Biochemist: The target is an SMI1/KNR4 family protein from Myxococcota.

Target sequence: MSGMRPELQAELERLERLLRRHGAPFTRRTGASDLDIARAERRTGIRMDEDLRALYRFSNGSEYEEAWFAVHTDQLEPFRLCPLDEVCTLHGWQRTHVDAARNNGGVAWDPRARRYDQHTRWLPFADFGNGNALLLFDADPAPGGHYGQVLSYQHEPDAIRYAATGLVELLRQSNALFEAHAAELLG

Starting minibinder: MSDLDLLERFAEALKKPAEILEKKPGKISAFARLNLRQMGKVLYRLAGSGSKREAVEELLEQIENLTEKRKDILEEYREIFKEVYEEEKAKQ

Predicted complex (target, then binder):
């Protein structure tokens, strides 16, 4: 696939194989054009890294009932990939904000992420519970973090966690979780 | 994202599982079930707040209107939300 790093392609192929092995669908939707991606970058003010762009060229979101990511927070959380229009809508509800009383839901802050409860430089690209939990592409990491690192957001109580150094590592960790917990996540 | 923004998003999202299930006979997928359970937790907390109880009740009524052709789908939604309600209540 043009522009897709071999490491990203390998993890997507691994995801497809593990889902098929467990009888779960893996439906590739029509990919976003470069113009669609550029429009989303303009609407959000966030430039994606090459891995996230390649993912959207591969498929503009997953089917509503198909999870492509799993993250282990205080529970196993599966996430669908949001299509770009939904990404822009979710982003449009974000504000850069710090609640002075906030204790991050009892979760220790990771120093690689800025200490906000919402941030206009975080791009929500995946959701669980229809916005109740989100995966965020971080376009404004704290010192020691990486552009394009992945954070997870939990609503009520609001909590921000560090999830992965980037999309490839997210998928690598996620594929391991799908393998280990297939009955719960895919059954 | 505010609580009311989240409720608005829930209203749109509930149409999707009902549409999928009306088209595909049988049970909802594992991911759809986990999604609905997560939504149910948020609905429980918002309804308990009082200030958003009416908005939550209107949303639940929309579920009944969306799926009246398939009573099995409606009963499955009710069972999921009831299970989550009892689980959240037991934590008090």
């Amino acid at each position: 696939m043009s522009g897709m790093r071999p490491e990203l392609q390998a993890e997507l192929e691994r995801l497809e194989r593990l889902l098929r092995r467990h009888g779960a669908p893996f439906t590739r939707r029509t990919g976003a054009s470069d113009l669609d991606i550029a429009r989303a970058e303009r609407r959000t003010g966030i430039r994606m890294d090459e891995d996230l762009r390649a993912l959207y060229r591969f498929s503009n979101g997953s089917e509503y009932e198909e999870a492509w990511f799993a993250v282990h927070t205080d529970q196993l959380e599966p996430f669908r990939l949001c299509p770009l229009d939904e990404v822009c809508t979710l982003h449009g509800w974000q504000r850069t904000h710090v609640d002075a009383a906030r204790n991050n839901g009892g979760v220790a802050w990771d120093p690689r992420a800025r200490r906000y409860d919402q941030h206009t430089r975080w791009l929500p690209f995946a959701d669980f519970g229809n916005g109740n939990a989100l995966l965020l592409f971080d376009a404004d990491p704290a010192p020691g973090g990486h552009y394009g690192q992945v954070l997870s957001y939990q609503h009520e109580p609001d909590a921000i966690r560090y999830a992965a150094t980037g999309l490839v590592e997210l998928l690598r960790q996620s594929n391991a979780l799908f393998e280990a917990h297939a009955a719960e996540l895919l059954g | 994202m505010s609580d009311l923004d989240l409720l608005e998003r829930f209203a749109e999202a509930l149409k999707k599982p009902a549409e999928i299930l009306e088209k595909k006979p049988g049970k909802i997928s594992a991911f759809a079930r986990l999604n609905l359970r997560q939504m149910g937790k948020v609905l429980y907390r918002l309804a308990g707040s009082g200030s958003k109880r009416e908005a939550v009740e209107e949303l639940l009524e929309q579920i009944e209107n969306l799926t009246e052709k398939r009573k099995d789908i409606l009963e499955e939604y009710r069972e999921i939300f009831k299970e989550v309600y009892e689980e959240e209540k037991a934590k008090q």

All structures and binding effects discussed here are computed predictions, not measurements.

The first trial changes the binder's Lys16 to His and Leu34 to Phe. What happens?

Structural biologist: Predicted binding is greatly reduced. In the parent sequence, Lys16 on helix 1 lies against target Tyr64, and Leu34 on helix 2 against target Pro78 and Phe128. The mutant cannot be placed reliably on the target. Histidine may lack lysine's reach, or phenylalanine may be too bulky, but the effects cannot be separated.

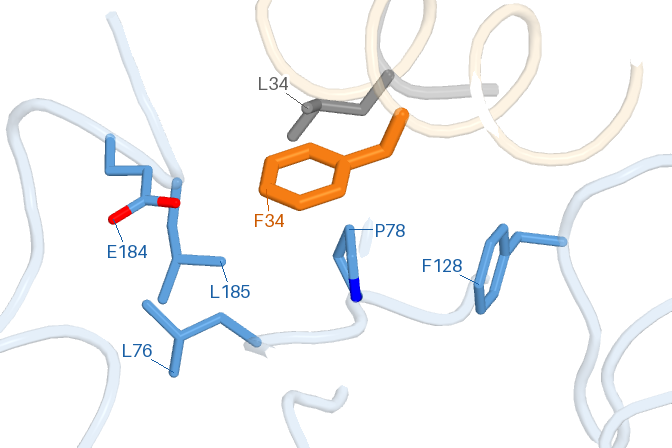
Leu34 to Phe, with the old side chain in gray, the new in orange, and target residues including Pro78 and Phe128 in blue. Dashes in these pictures mark polar contacts in a single prediction; the text counts only contacts that most of the models share.

Biochemist: What about Met39 to Leu, on helix 2?

Structural biologist: It reduces predicted binding. Methionine rests on target Gly129 and Asn130, whereas leucine makes no lasting contact. The shorter, branched side chain probably cannot reach that loop as well.

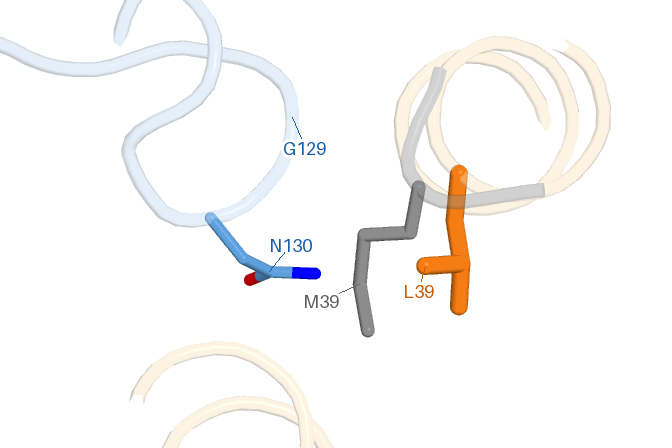
Met39 to Leu beside target Gly129 and Asn130.

Biochemist: And Met1 to Leu, at the binder's N-terminus?

Structural biologist: Predicted binding is essentially unchanged, so methionine stays. Both side chains touch target Trp93 and Gly131. Leucine adds target Leu90, and the backbone hydrogen bond moves from target Gln118 to His155. Either hydrophobic residue seems to serve.

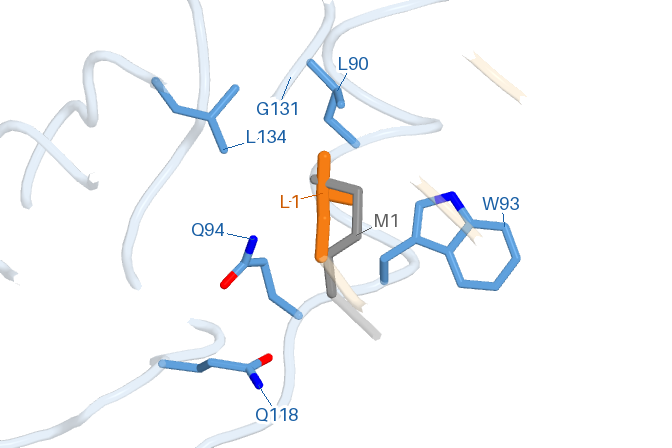
Met1 to Leu near target Leu90, Trp93, Gln118 and Gly131.

Biochemist: How does Asn35 to Phe fare?

Structural biologist: Predicted binding falls sharply. Asn35, on helix 2, hydrogen bonds to the backbone of target Gly129, and the mutant has no convincing bound position. A phenyl ring cannot make that bond and may also crowd the loop.

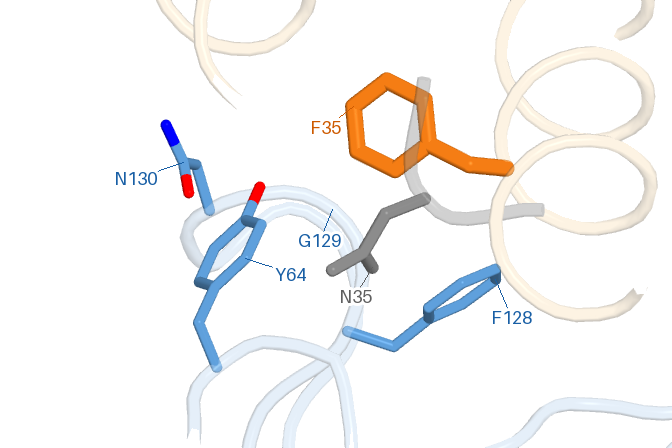
Asn35 to Phe near target Tyr64, Phe128, Gly129 and Asn130.

Biochemist: What does Asp3 to Ser do, early in helix 1?

Structural biologist: It improves predicted binding, and the mutant becomes the parent sequence. Aspartate hydrogen bonds to target His155 but sits near the negative charge of target Glu156. Serine only grazes both. Relieving the repulsion apparently outweighs losing the bond.

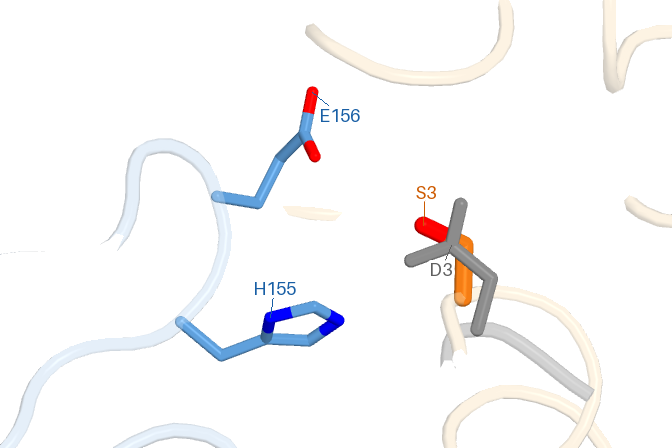
Asp3 to Ser beside target His155 and Glu156.

Biochemist: Suppose Arg9 goes to Phe and Asn65 to Asp?

Structural biologist: Predicted binding is reduced. Arg9, on helix 1, forms a salt bridge with target Glu86 and a hydrogen bond to the backbone of target Asn130, though it lies near the like-charged target Arg80. Phenylalanine leans on target Trp93 instead. Position 65, on helix 3, has no stable contact either way.

The binder's Lys16 and Lys24 gain salt bridges, but its Asp5, Leu6 and Phe10 lose contact with target Trp93, Gly131 and Asn130, respectively. Helix 1 seems to shift, and either mutation could be responsible.

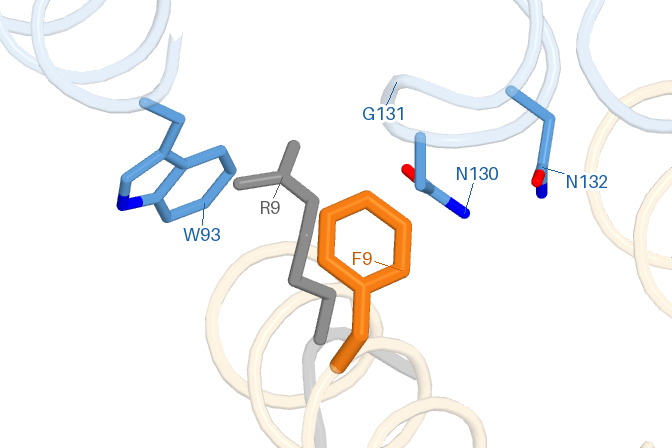
Arg9 to Phe near target Trp93 and Asn130, with the old binder overlaid on the new pose.

Biochemist: What comes of Leu36 to Ala, on helix 2?

Structural biologist: A large drop in predicted binding. Neither residue holds a contact with the target, yet the binder's Asp5, Leu6 and Phe10 lose the same contacts again. Leucine may support the binder's own core, keeping the helices in position.

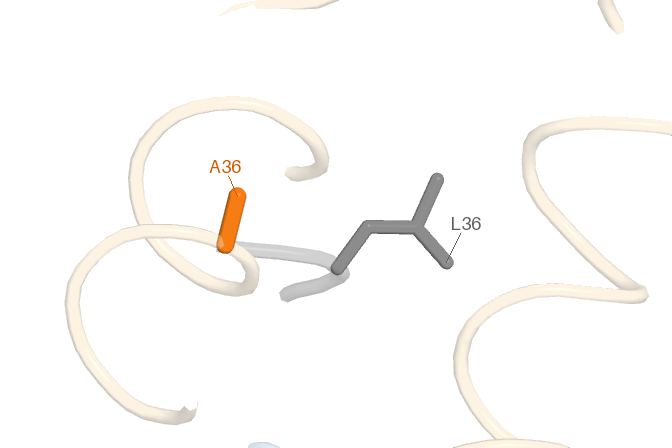
Leu36 to Ala, with no target residue close enough to draw.

Biochemist: And Met1 to Leu, now with Ser3 present?

Structural biologist: Again, predicted binding hardly moves, and methionine is retained. Here methionine touches target Gly131, while leucine also reaches target Trp93, and the binder's Arg9 picks up target Leu90. The extra packing brings no clear benefit.

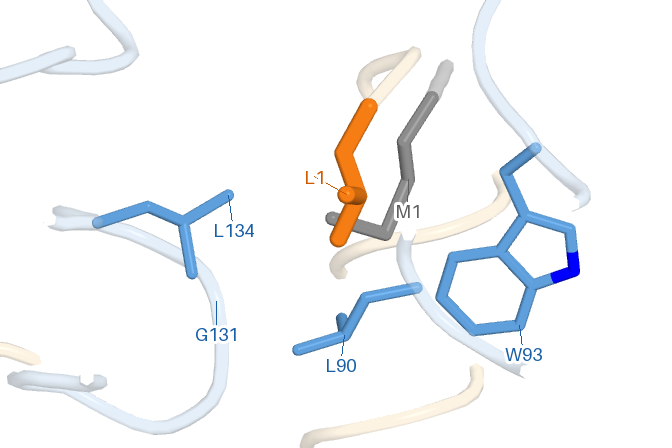
Met1 to Leu near target Leu90, Trp93 and Gly131.

Biochemist: What about Arg9 to Ala?

Structural biologist: Predicted binding stays about the same, and the parent sequence keeps arginine. Alanine gives up the bonds to target Glu86 and Asn130, and the binder's Asp5 and Leu6 lose packing. Escaping target Arg80, along with a new salt bridge from binder Lys24 to target Glu65, may compensate. So losing arginine alone probably does not explain the earlier result with Phe9 and Asp65.

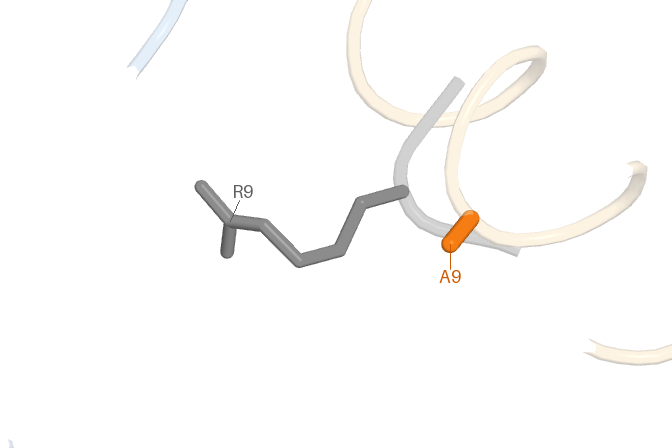
Arg9 to Ala, with the old binder overlaid on the new pose and no target residue close enough to draw.

Biochemist: How do Pro17 to Thr and Ile28 to Leu fare together?

Structural biologist: Predicted binding is improved, and both are carried forward. Pro17, in helix 1, has no steady contact in the parent sequence, and threonine just brushes target Tyr64. Loop position 28 stays clear of the target. Binder Arg9 gains contact with target Trp93, while binder Asp5 loses it and binder Ser29 leaves target Glu65. These exchanges do not explain the gain. Removing proline might regularize the helix, but neither mutation can be credited alone.

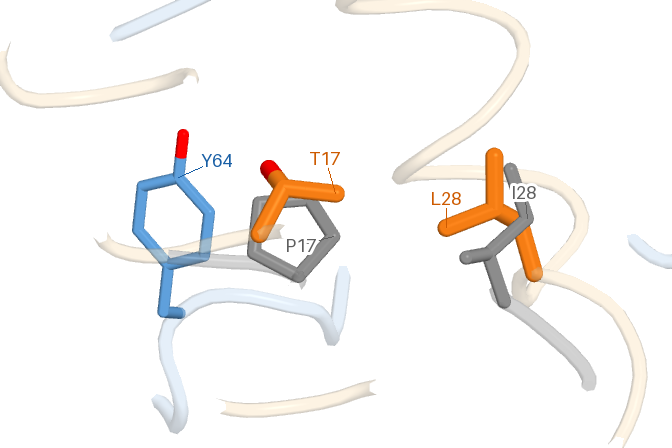
Pro17 to Thr and Ile28 to Leu, shown with target Tyr64.

Biochemist: What is the effect of Lys16 to Arg?

Structural biologist: Predicted binding is reduced. Both residues lie on target Tyr64, but arginine brings its positive charge close to target Arg80, which probably repels it.

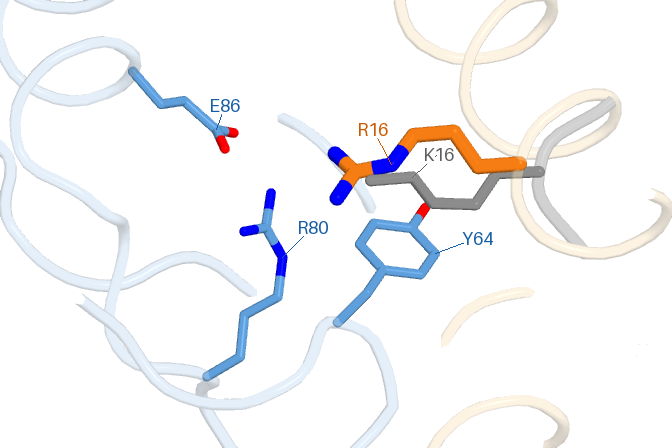
Lys16 to Arg near target Tyr64, Arg80 and Glu86.

Biochemist: And Leu34 to Asn?

Structural biologist: That lowers predicted binding. Leucine sits among target Pro78, Phe128 and Leu185. Asparagine keeps only Phe128 and adds a hydrogen bond to the backbone of target Glu184, while binder Ser29 regains target Glu65. A polar amide seems a poor exchange on this hydrophobic patch.

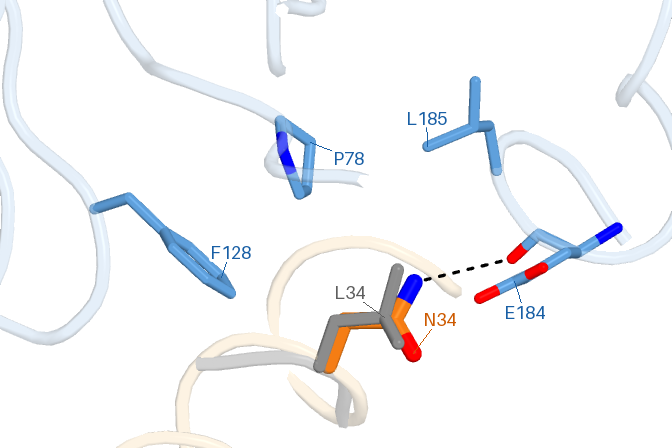
Leu34 to Asn among target Pro78, Phe128, Glu184 and Leu185.

Biochemist: What happens with Ile20 to Trp and Arg45 to Ala?

Structural biologist: Predicted binding is much reduced. On helix 1, Ile20 touches target Tyr64, whereas tryptophan lies against target Glu65. On helix 2, alanine still touches target Glu156 but lacks arginine's hydrogen bond to its backbone. The binder's Leu6 and Phe10 also lose packing, and its Arg9 loses the salt bridge to target Glu86. Added bulk, the missing bond or both could unsettle the fit.

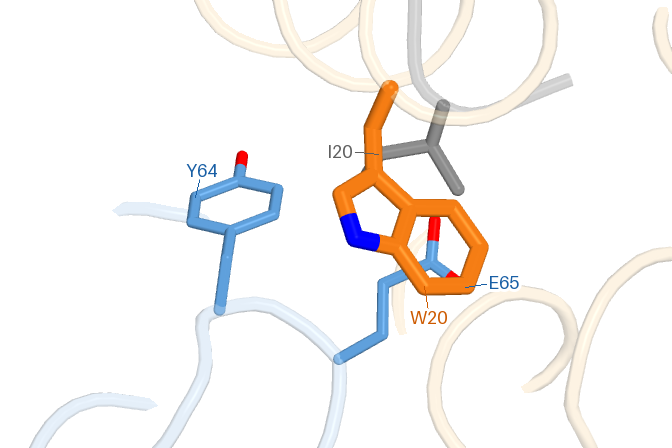
Ile20 to Trp beside target Tyr64 and Glu65.

Biochemist: How about Glu57 to Lys with Lys71 to Gly?

Structural biologist: Predicted binding declines. These positions, on helices 3 and 4, make no steady target contact before or after, so the interface offers no explanation. Glycine could loosen its helix, or the charge reversal could disturb the binder.

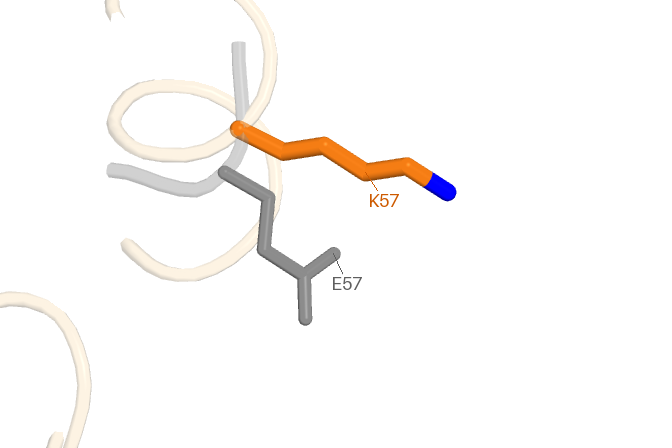
Glu57 to Lys, with no target residue close enough to draw.

Biochemist: What does Leu6 to Ile do?

Structural biologist: It reduces predicted binding. Leucine, on helix 1, touches target Gly131 and His155, but isoleucine keeps only His155. The binder's Met1 and Arg9 also come away from target Trp93. The two are isomers, so shape probably matters: isoleucine branches nearer the backbone.

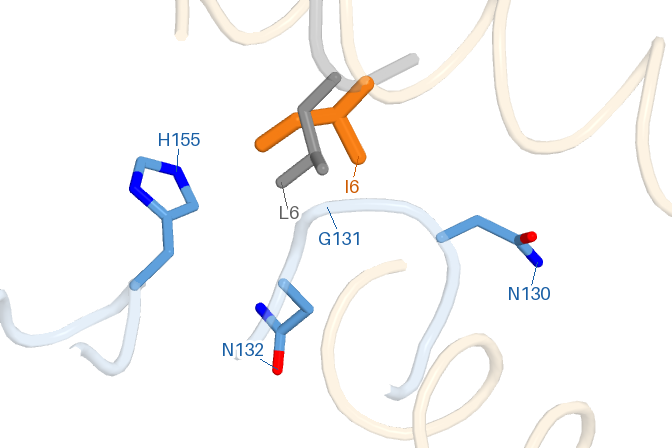
Leu6 to Ile near target Asn130, Gly131, Asn132 and His155.

Biochemist: And Met1 to Leu combined with Ala13 to Ser?

Structural biologist: Predicted binding is reduced. Leucine keeps methionine's contacts with target Trp93 and Gly131 but loses a backbone hydrogen bond to target His155. On helix 1, serine keeps alanine's packing on target Asn130 and adds hydrogen bonds to it and target Tyr64, while binder Asp5 regains Trp93. Leu1 alone was neutral in earlier parent sequences, which suggests, without proving, that serine is responsible. Burying its hydroxyl may cost more than the bonds return.

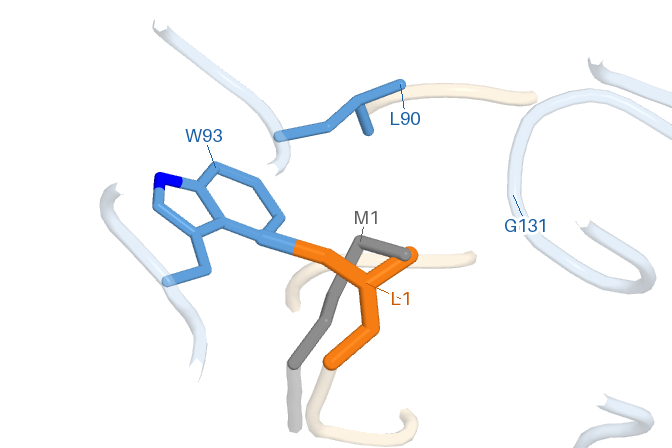
Met1 to Leu near target Leu90, Trp93 and Gly131.

Biochemist: What about Phe81 to Ile, on helix 4?

Structural biologist: Predicted binding improves, and the mutation is kept. Neither residue has a stable contact with the target. Elsewhere, binder Ser29 gains packing and a backbone hydrogen bond with target Glu65, and binder Asp5 meets target Trp93, while binder Leu34 loses target Leu185. The effect is presumably indirect, perhaps through repacking within the binder.

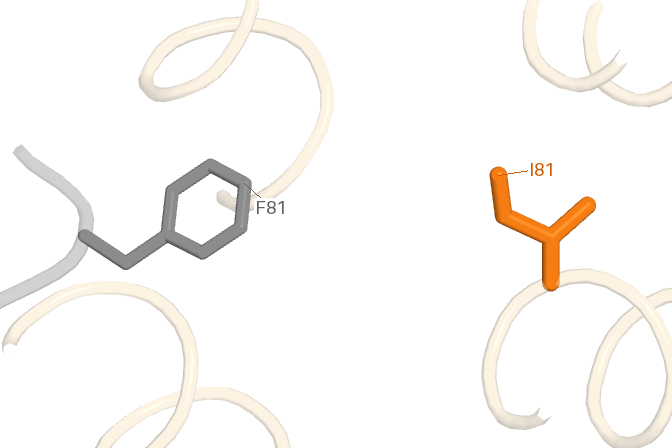
Phe81 to Ile, with the old binder overlaid on the new pose and no target residue close enough to draw.

Biochemist: Which design comes out best overall?

Structural biologist: The one combining Asp3 to Ser, Pro17 to Thr, Ile28 to Leu and Phe81 to Ile. Its predicted binding is greatly improved over the start, and its interface is modelled with confidence.

Its sequence is: MSSLDLLERFAEALKKTAEILEKKPGKLSAFARLNLRQMGKVLYRLAGSGSKREAVEELLEQIENLTEKRKDILEEYREIIKEVYEEEKAKQ

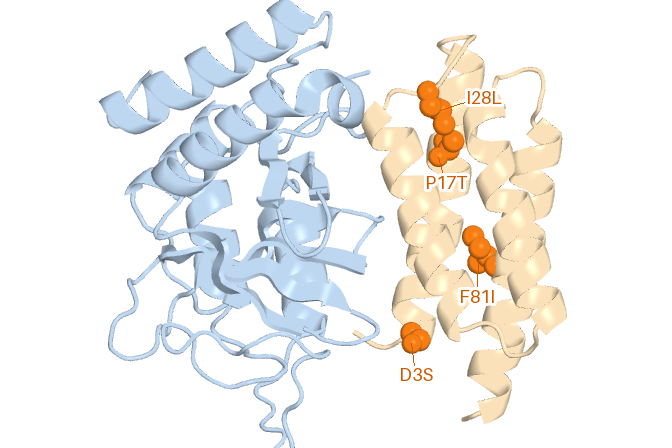
The final complex, with the target pale blue, the binder pale orange and side chains that differ from the start as orange spheres.

Biochemist: So what does this target want from a binder?

Structural biologist: The predictions favor helices 1 and 2 fitted closely around the target loop from Gly129 to Asn132. There, the binder does best with leucine at 6, a hydrogen-bonding asparagine at 35, a long, flexible methionine at 39 and probably a small alanine at 13. Hydrophobic Leu34 suits target Pro78 and Phe128, and Lys16 suits target Tyr64.

The binder's Phe31 covers a broad patch including target Tyr64 and Phe79, and its Gln38 and Lys41 hydrogen bond to target Gln75, though none of these is varied. Its Ile20 and Arg45 are worth keeping, having been changed only together. Position 1 accepts methionine or leucine, and position 9 tolerates alanine despite arginine's salt bridge.

The predictions disfavor a negative charge at binder position 3, near target Glu156, arginine at 16, near target Arg80, a polar amide at 34 and an aromatic ring at 35. Behind the interface, they favor keeping leucine at 36 and placing isoleucine at 81, probably because these shape the fold that presents the contacting helices.